Substitutions in a minibinder against a Liquorilactobacillus esterase

The target is an esterase from Liquorilactobacillus.

Target sequence: MLAHIDFYSNCLMMKTGINVLLPDEPHETLTVLVLLHGLGDDENSWIRQTSLERYVNQESLAIIMPRAERSYYQNGLAGQKYFDYICTELLVKCRTWFSLSEDLDHTFIGGLSMGGFGAAKAALLHPEIYKSAFLMSAALDLPRRWEQDKKREMWYKTLFGSLKELKNSENDLFNLITDSKTNVKKPYIWQLCGRDDPFYQENCDFNELLEENGYRNVFLKVEGNHSWEVWDKAVIIVIAEIRKLLFEAQ

Starting binder sequence: MKRPRLTAEEFAAVMTPEERERLKKGVYEASNGEIILQLPDIKESDREALEALGRRYLERLRAKYPDERFEAVKVTRHAHGFVLFEPV

Folding the sequences together gives this model.
């Protein structure tokens, strides 16, 4: 079953849309995957660009795909709280409408590119909500991204204020990994990235830093670039990894 | 700090020419030593061949890391044509 839901979000102070994939006739409470889209995409992109609906048709899994525009999943300076939305309100709303698990061991987050950043941030800051995150070609080094992309200067300022503020914030994910005050419980971080992807090196650096700081981690290096062909295959592997984690939790 | 593993290229060298032709560059190496193969046309008759490939992986892994202990390679079939090779 594919559900498209338009509703009012208090965190966003506006109507927004989500897509939810779930079994047609669920016999039990469903495991949850929040699956985040990349920059320039929307809540339909995972469905339009992959065979995801076919991949999950026999799984006891609900996949929640929210609209996040170009927010980088931030609590925006203009008041749209996209980070609070994906960490709390989105799950509360979906758990009201569907029979979804509230168990930490049955609640997952993942995403591609910008969505990989959002998933990483959510798990690093809220391991009590998302104890496992699946990062596909994730945009992990935002200070570097800003320094290399002066054409988008005004857009970065809209999101983060200044480069100095970004480097001193929770949006500098490399600092979150090394900060002992934020690492009381360390989430499982799963990564996948194509060898020809512009973000390949920052995913390698991020994975090495996770390993050095005692995080449970996996990094899959694959053939390919920054493309839906890679992410269509990656999401099948994510579903298999979730099944493995569910067996471990038994 | 790096876990004992084969690269995708090293794993490909353990495969027969027939196995390489079937796999269509669907070899994924994981930092934890797991290897994932994409095999969309997997058949019941492939079970013994996949187990034999797992034994060749184990043999090559032991040769690369003679000071490490590996008891087996667990071969698990997943939906949608993926096969997991897990050193244990």
């Amino acid at each position: 079953m594919l559900a498209h839901i338009d509703f009012y979000s208090n965190c966003l102070m506006m109507k927004t849309g989500i897509n939810v994939l779930l079994p047609d006739e669920p016999h039990e409470t469903l495991t949850v995957l929040v699956l985040l889209h990349g920059l320039g995409d929307d809540e339909n992109s995972w469905i339009r660009q992959t065979s995801l609906e076919r991949y999950v048709n026999q799984e006891s899994l609900a996949i929640i795909m929210p609209r996040a525009e170009r927010s980088y999943y931030q609590n925006g300076l203009a008041g749209q709280k996209y980070f609070d939305y994906i960490c709390t309100e989105l799950l509360v709303k979906c758990r009201t409408w569907f029979s979804l698990s509230e168990d930490l061991d049955h609640t997952f987050i993942g995403g591609l590119s910008m969505g990989g950043f959002g998933a990483a941030k959510a798990a690093l800051l809220h391991p009590e909500i998302y104890k496992s995150a699946f990062l596909m070609s994730a945009a992990l080094d935002l200070p570097r991204r800003w320094e290399q992309d002066k054409k988008r200067e005004m857009w970065y300022k809209t999101l983060f204020g200044s480069l100095k503020e970004l480097k001193n914030s929770e949006n500098d994910l490399f600092n979150l990994i090394t900060d002992s005050k934020t690492n009381v419980k360390k989430p499982y971080i799963w990564q996948l990235c194509g060898r020809d992807d512009p973000f390949y090196q920052e995913n390698c650096d991020f994975n090495e830093l996770l390993e050095e700081n005692g995080y449970r981690n996996v990094f899959l290096k694959v053939e390919g670039n920054h493309s839906w062909e890679v992410w269509d295959k990656a999401v099948i592997i994510v579903i298999a990894e979730i099944r493995k984690l569910l067996f471990e939790a038994q | 700090m790096k876990r004992p593993r084969l690269t995708a290229e090293e794993f490909a060298a353990v495969m027969t020419p027939e196995e390489r032709e079937r796999l269509k560059k669907g070899v994924y190496e994981a930092s934890n030593g797991e290897i994932i193969l994409q095999l969309p046309d997997i058949k019941e008759s492939d079970r013994e061949a996949l187990e034999a490939l797992g034994r060749r992986y184990l043999e090559r892994l032991r040769a690369k890391y003679p000071d490490e202990r590996f008891e087996a390679v667990k071969v698990t079939r997943h939906a949608h044509g993926f096969v997991l090779f897990e050193p244990v």

All structures and changes in binding described here come from computer prediction, not from laboratory measurement.

1. The N32→E mutant shows a predicted loss of affinity against the starting design, which is the current lead. In the lead, the binder's N32 sits in a loop and rests against target V218. With glutamate there, the binder can no longer be placed on the target with confidence. The snug spot beside this valine may be particular about side-chain shape, and glutamate is longer as well as charged. N32 stays.

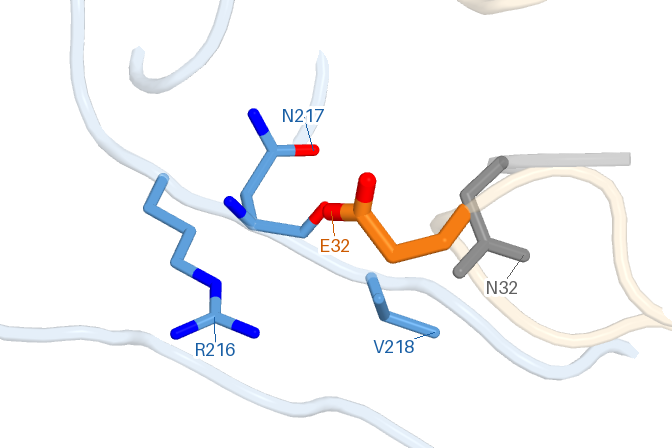
N32→E laid onto the lead's pose near target R216, N217 and V218, with the old side chain in gray, the new one in orange and target residues in blue. Throughout, dashed lines are the polar contacts of just the one model drawn; the text follows the consensus of the predictions, so the two can differ.

2. With F82→W, the binder is predicted to bind the target less readily. F82, on the binder's fourth strand, lies against I236 and I237 of a target helix. Tryptophan keeps the aromatic character but adds a ring, and no reliable complex emerges. A plausible reading is that this hydrophobic patch has little room for extra bulk. The substitution is dropped.

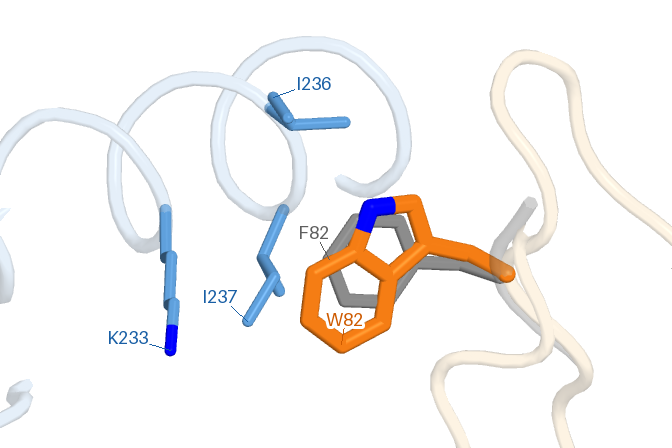
F82→W with target K233, I236 and I237.

3. When it comes to N32→V, predicted binding gets worse. Valine might seem a natural partner for target V218, which the loop asparagine touches, yet the mutant's position on the target is uncertain. The contacts do not explain why. Since charged and hydrophobic replacements both fare poorly, asparagine may be supporting the shape of the loop, and it is kept.

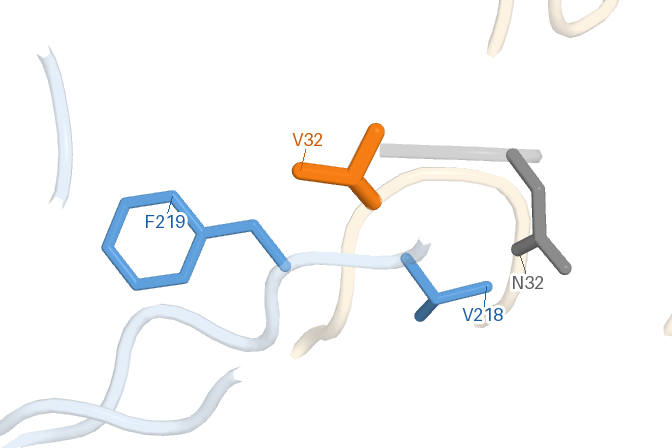
N32→V laid onto the lead's pose, beside target V218 and F219.

4. The computed change in binding for I36→N is a decrease. I36, on the binder's second strand, only grazes target L220 and I237, but the asparagine mutant has no dependable docking arrangement. Even a light contact can help shield a hydrophobic surface, and an amide there would probably give up water without finding hydrogen-bond partners. The current lead is unchanged.

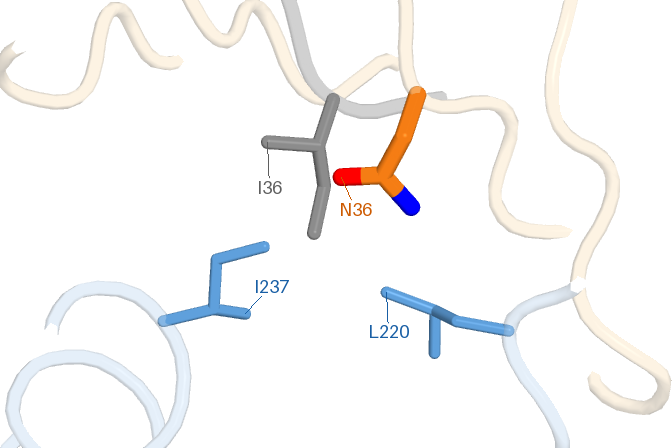
I36→N with target L220 and I237.

5. The E86→Y mutant loses predicted affinity. E86, on the binder's fourth strand, forms a salt bridge with target K244. Tyrosine is large and neutral, so it cannot supply that charge pairing, and the prediction does not settle on a clear complex. Losing the lysine's acidic partner is a likely cause, although the added bulk could also matter. E86 is retained.

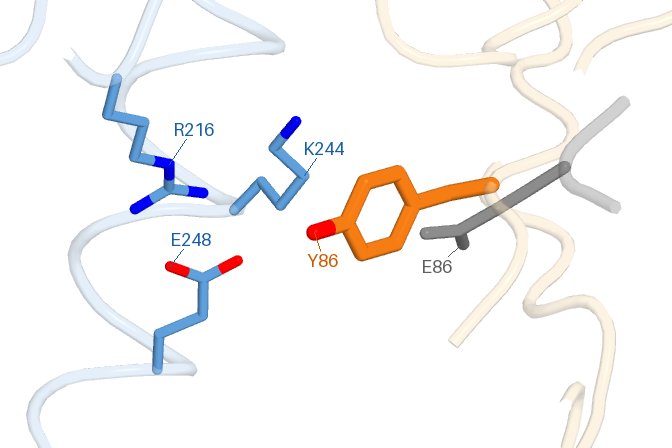
E86→Y with target R216, K244 and E248.

6. Carrying E29→D and H80→G, the binder is expected to engage the target less readily. E29, on its first strand, makes a salt bridge with target R195 and a backbone hydrogen bond with target K221. Its loop residue H80 leans on target Y55 and I236. Aspartate keeps the charge with a shorter reach, while glycine removes a side chain altogether. Either could account for the poorly defined complex, and neither is kept.

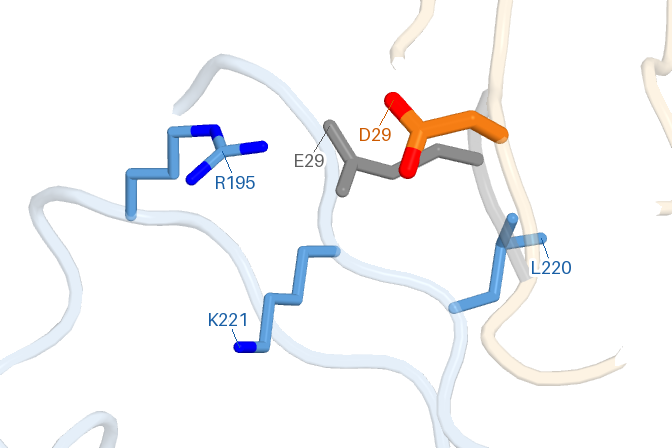
E29→D with target R195, L220 and K221.

7. As for S31→V, modelled binding gets worse. The binder's loop residue S31 pairs backbone to backbone with F219 on a target strand, and its side chain also hydrogen-bonds to that residue's backbone. Valine has no hydroxyl and branches close to the main chain, which may crowd this tight approach. The mutant cannot be positioned reliably, and serine stays.

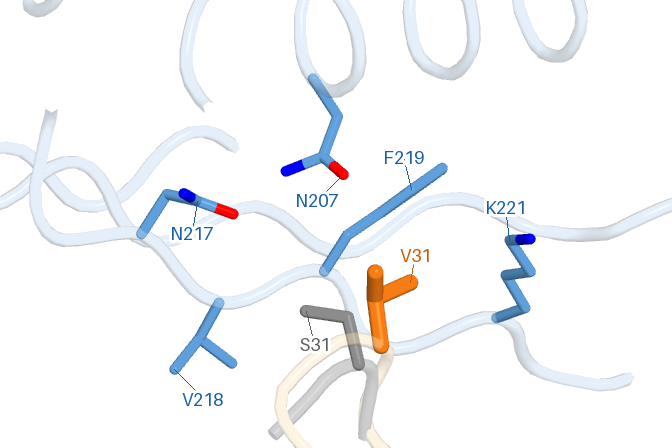
S31→V with target N207, V218, F219 and K221.

8. For Q38→E together with H80→I, computed binding decreases. Q38, on the binder's second strand, lies against target K233, and the binder's H80 against target Y55 and I236. An acid beside a lysine and an isoleucine beside hydrophobic residues both look reasonable, but no trustworthy bound structure results. The old contacts do not explain the loss or show which substitution causes it. Both are discarded.

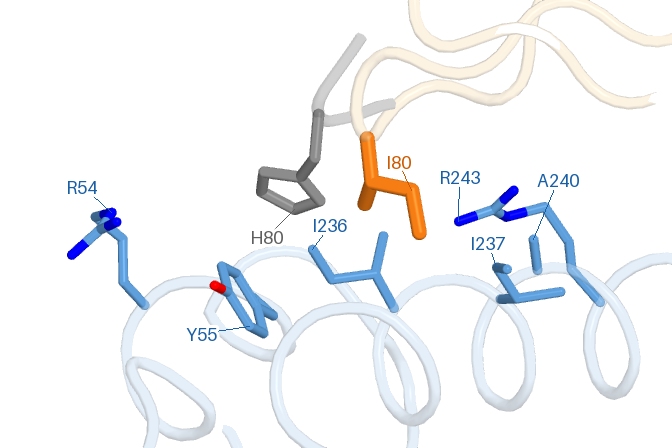
H80→I with target R54, Y55, I236 and A240.

9. The mutant with V27→F and L37→V has about the same predicted affinity as the current lead. Neither V27 on the binder's first strand nor L37 on its second keeps a steady contact with the target. Afterwards, F27 just brushes target K221 and V222, V37 remains out of contact, and the binder's Y28 picks up target L192. These positions seem peripheral to the interface, and the starting design remains the lead.

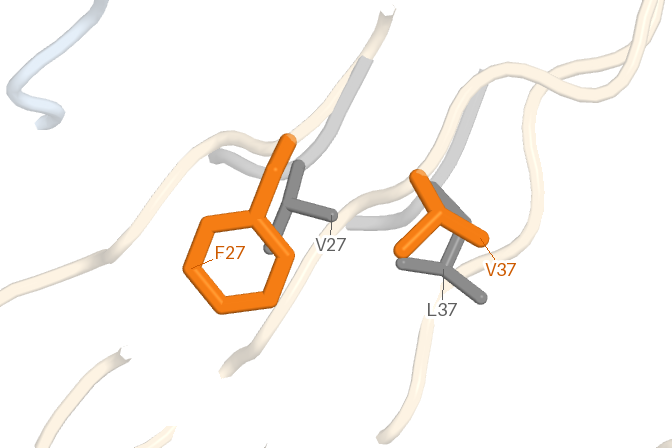
V27→F and L37→V, with no target residue near enough to be drawn.

10. With E29→Q, the binder is predicted to bind less readily. Glutamine is nearly the size and shape of glutamate, so the main difference is the missing charge opposite target R195. That small change is enough to leave the binding geometry unresolved, which suggests that the salt bridge helps hold the binder's first strand in place. E29 is kept.

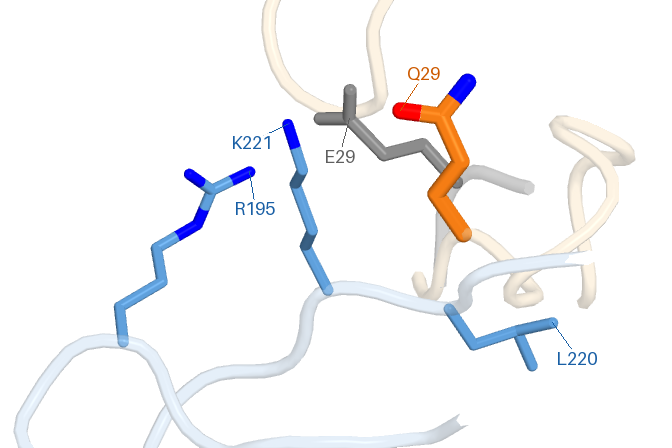
E29→Q laid onto the lead's pose, near target R195, L220 and K221.

11. When it comes to E29→F paired with I36→A, predicted binding gets worse. Phenylalanine cannot form a salt bridge with target R195, and alanine withdraws most of the side chain that skims target L220 and I237. No convincing complex is found. Both positions have already proved sensitive alone, so both substitutions may contribute, and neither goes forward.

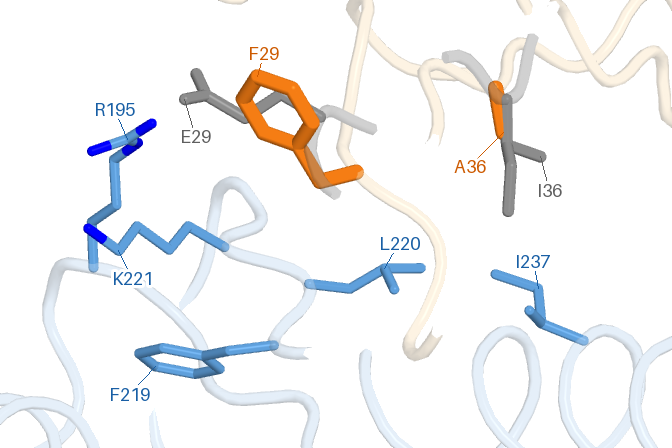
E29→F and I36→A laid onto the lead's pose, with target R195, L220, K221 and I237.

12. The computed change in binding for L84→R is a large increase. L84, on the binder's fourth strand, has no lasting contact with the target, whereas arginine reaches target E241 and forms a salt bridge. Elsewhere, the binder's Y28 gains contact with target L192 and its I36 settles against target I237. R84 also comes near the like charge of target K244, but pairing with the glutamate apparently outweighs that cost. This mutant becomes the current lead.

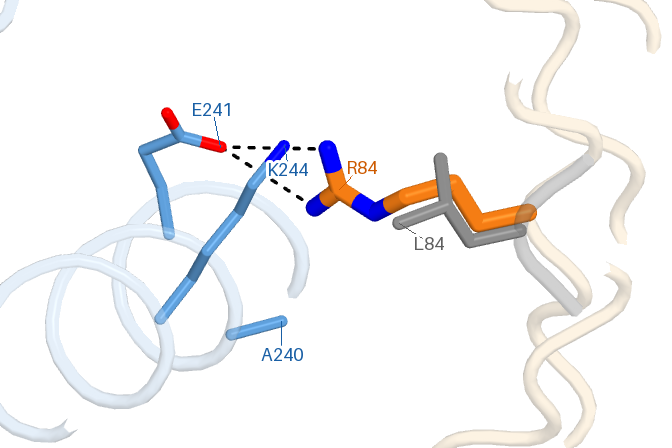
L84→R with target A240, E241 and K244.

13. The E29→N mutant, built on the lead with R84, shows a large loss of predicted affinity. Short, neutral asparagine only brushes target F219, L220 and K221, giving up the salt bridge to target R195 and the backbone bond to K221. The binder's Y28 also loses target L192, and its Q38 loses a hydrogen bond to target K233. This again points to glutamate as an anchor, perhaps one that steadies other contacts too. The lead stands.

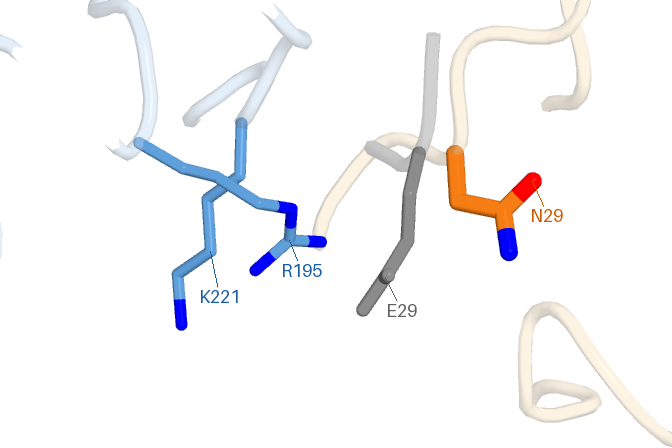
E29→N with target R195 and K221.

14. Given E34→Q, the binder is expected to bind the target less readily. E34, on its second strand, forms a salt bridge with target K244, which glutamine hardly touches. A new salt bridge between the binder's R3 and target E211 does not make up the difference. Although E34 lies near the like charge of target E241 in the starting design, its attraction to the lysine seems to matter more. E34 stays.

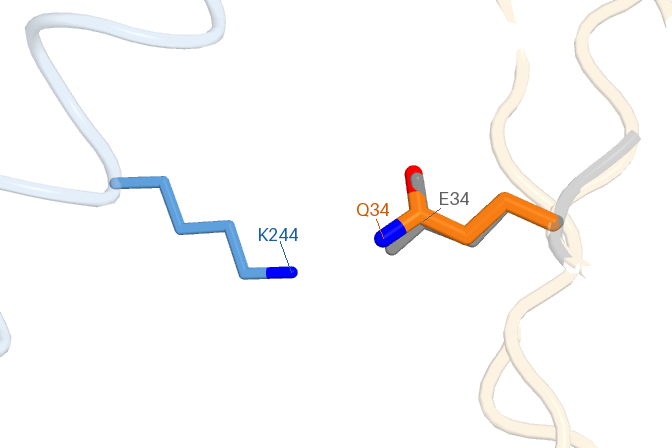
E34→Q with target K244.

15. As for Y28→I with A79→P, modelled binding gets better. On the binder's first strand, Y28 touches target L192, V222 and I237, while the smaller I28 sits on target L220 and V222. The loop residue A79 grazes target I236, and proline grazes target R243 as well. The binder's I36 gains target L220, and its Q38 meets target I237 and shifts its hydrogen bond to the backbone of target K233. The binder's E29 loses its backbone bond to target K221, and its R5 no longer lies near that lysine's like charge. Isoleucine may allow closer packing and proline may stiffen the loop, but their effects cannot be separated. Both enter the current lead.

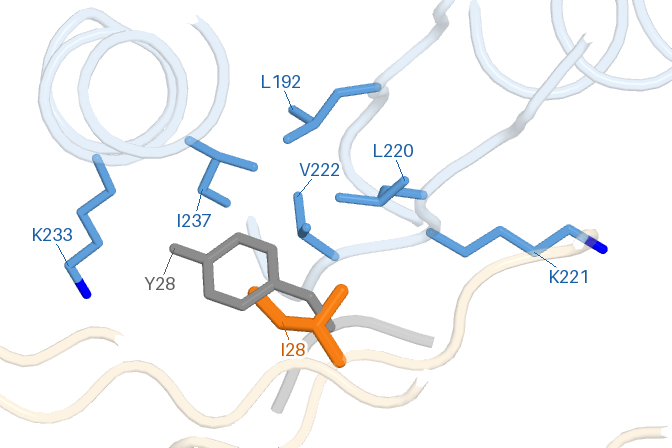
Y28→I with target L192, L220, V222 and I237.

16. For F82→M, computed binding increases. In the current lead, F82 rests on target I237 and A240, and methionine touches the same residues, so the contacts alone do not explain the gain. A slimmer, flexible hydrophobic side chain may fit the helix surface better than a rigid ring, which would agree with the predicted loss for tryptophan. M82 is carried forward.

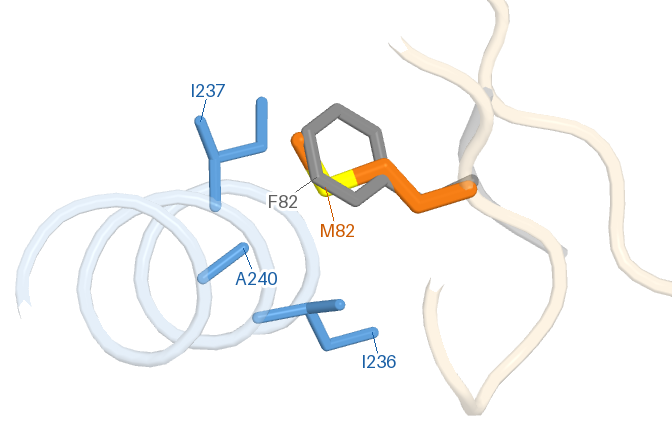
F82→M with target I236, I237 and A240.

17. The mutant with Q38→L and H80→N loses predicted affinity. Leucine keeps glutamine's contacts with target K233 and I237 and adds target I236, but cannot hydrogen-bond to the K233 backbone. Asparagine still touches target Y55 and I236, but loses target R54 and trades histidine's hydrogen bond to the Y55 backbone for one to the I236 backbone. The binder's P79 now presses on target R243. The new contacts appear to be worth less than the old, though neither substitution can be singled out. Both are dropped.

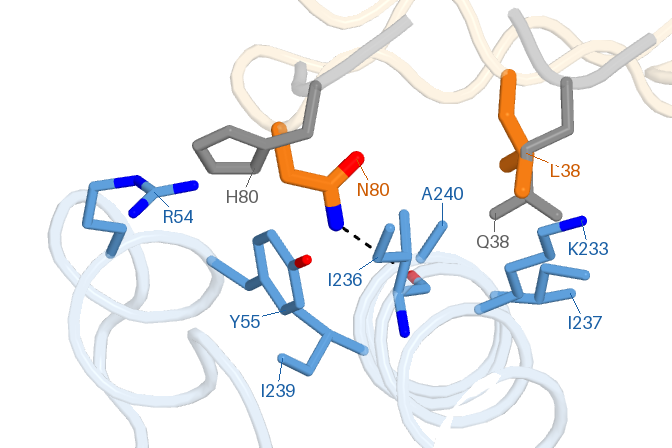
H80→N and Q38→L with target R54, Y55, K233, I236 and I237.

18. With S31→T and E86→K, the binder is predicted to bind far less readily, and its placement on the target becomes uncertain. Threonine keeps the hydroxyl that serine offers the backbone of target F219, but it is branched like valine and may crowd the site. Lysine replaces the acidic partner of target K244 with a like charge. Either or both could be responsible, and the current lead is kept.

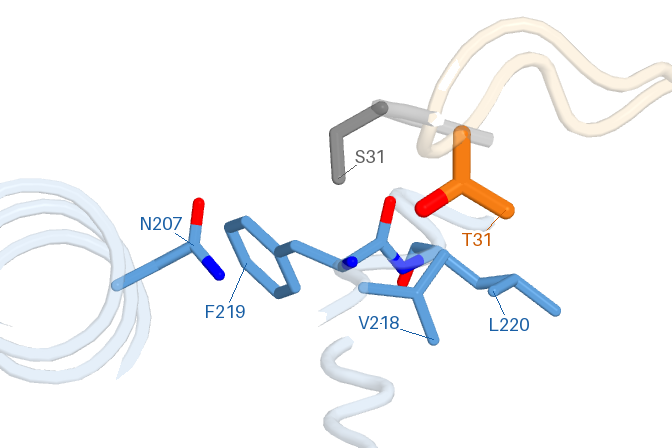
S31→T laid onto the lead's pose, near target N207, V218, F219 and L220.

The best design overall is mutant 16, which carries Y28→I, A79→P, F82→M and L84→R. Its predicted binding is far better than that of the starting design, and its interface is modelled with confidence.

Final binder sequence: MKRPRLTAEEFAAVMTPEERERLKKGVIEASNGEIILQLPDIKESDREALEALGRRYLERLRAKYPDERFEAVKVTRHPHGMVRFEPV

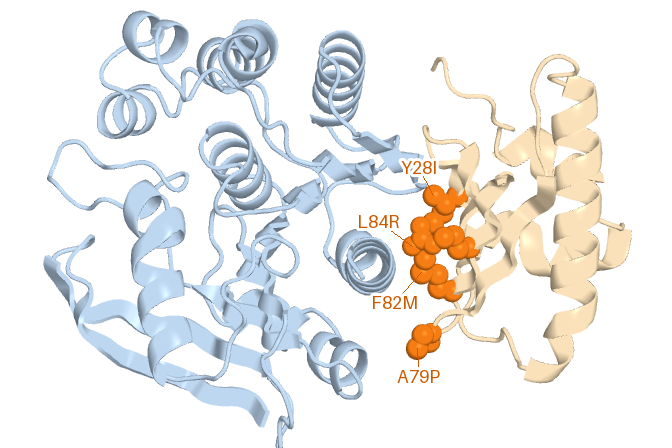
The whole final complex, with the target in pale blue, the binder in pale orange and the side chains that differ from the start as orange spheres.

Along the target strand from V218 to V222, the predictions favor a binder that combines compact hydrophobic side chains with small polar ones. The binder's I28 and A30 cover target L220, with I28 also reaching V222, while its S31 hydrogen-bonds to the backbone of target F219 and its N32 rests on target V218. Beside them, binder position 29 is best served by glutamate, paired with target R195.

On the target helix from K233 to K244, the predictions favor moderate hydrophobic bulk flanked by matched charges. The binder's I36 and M82 cover target I237, and its M82 and H78 cover target A240. Arginine at binder position 84, opposite target E241, gives the clearest predicted gain, and glutamates at 34 and 86 pair with target K244. The binder's Q38 and H80 combine packing with hydrogen bonds to the backbones of target K233 and Y55, though they are tested only in double mutants.

The changes that the predictions disfavor in the binder are removing the negative charge at 29, 34 or 86, branching the side chain at 31, putting glutamate or valine at 32, making 36 polar, and enlarging 82 to tryptophan.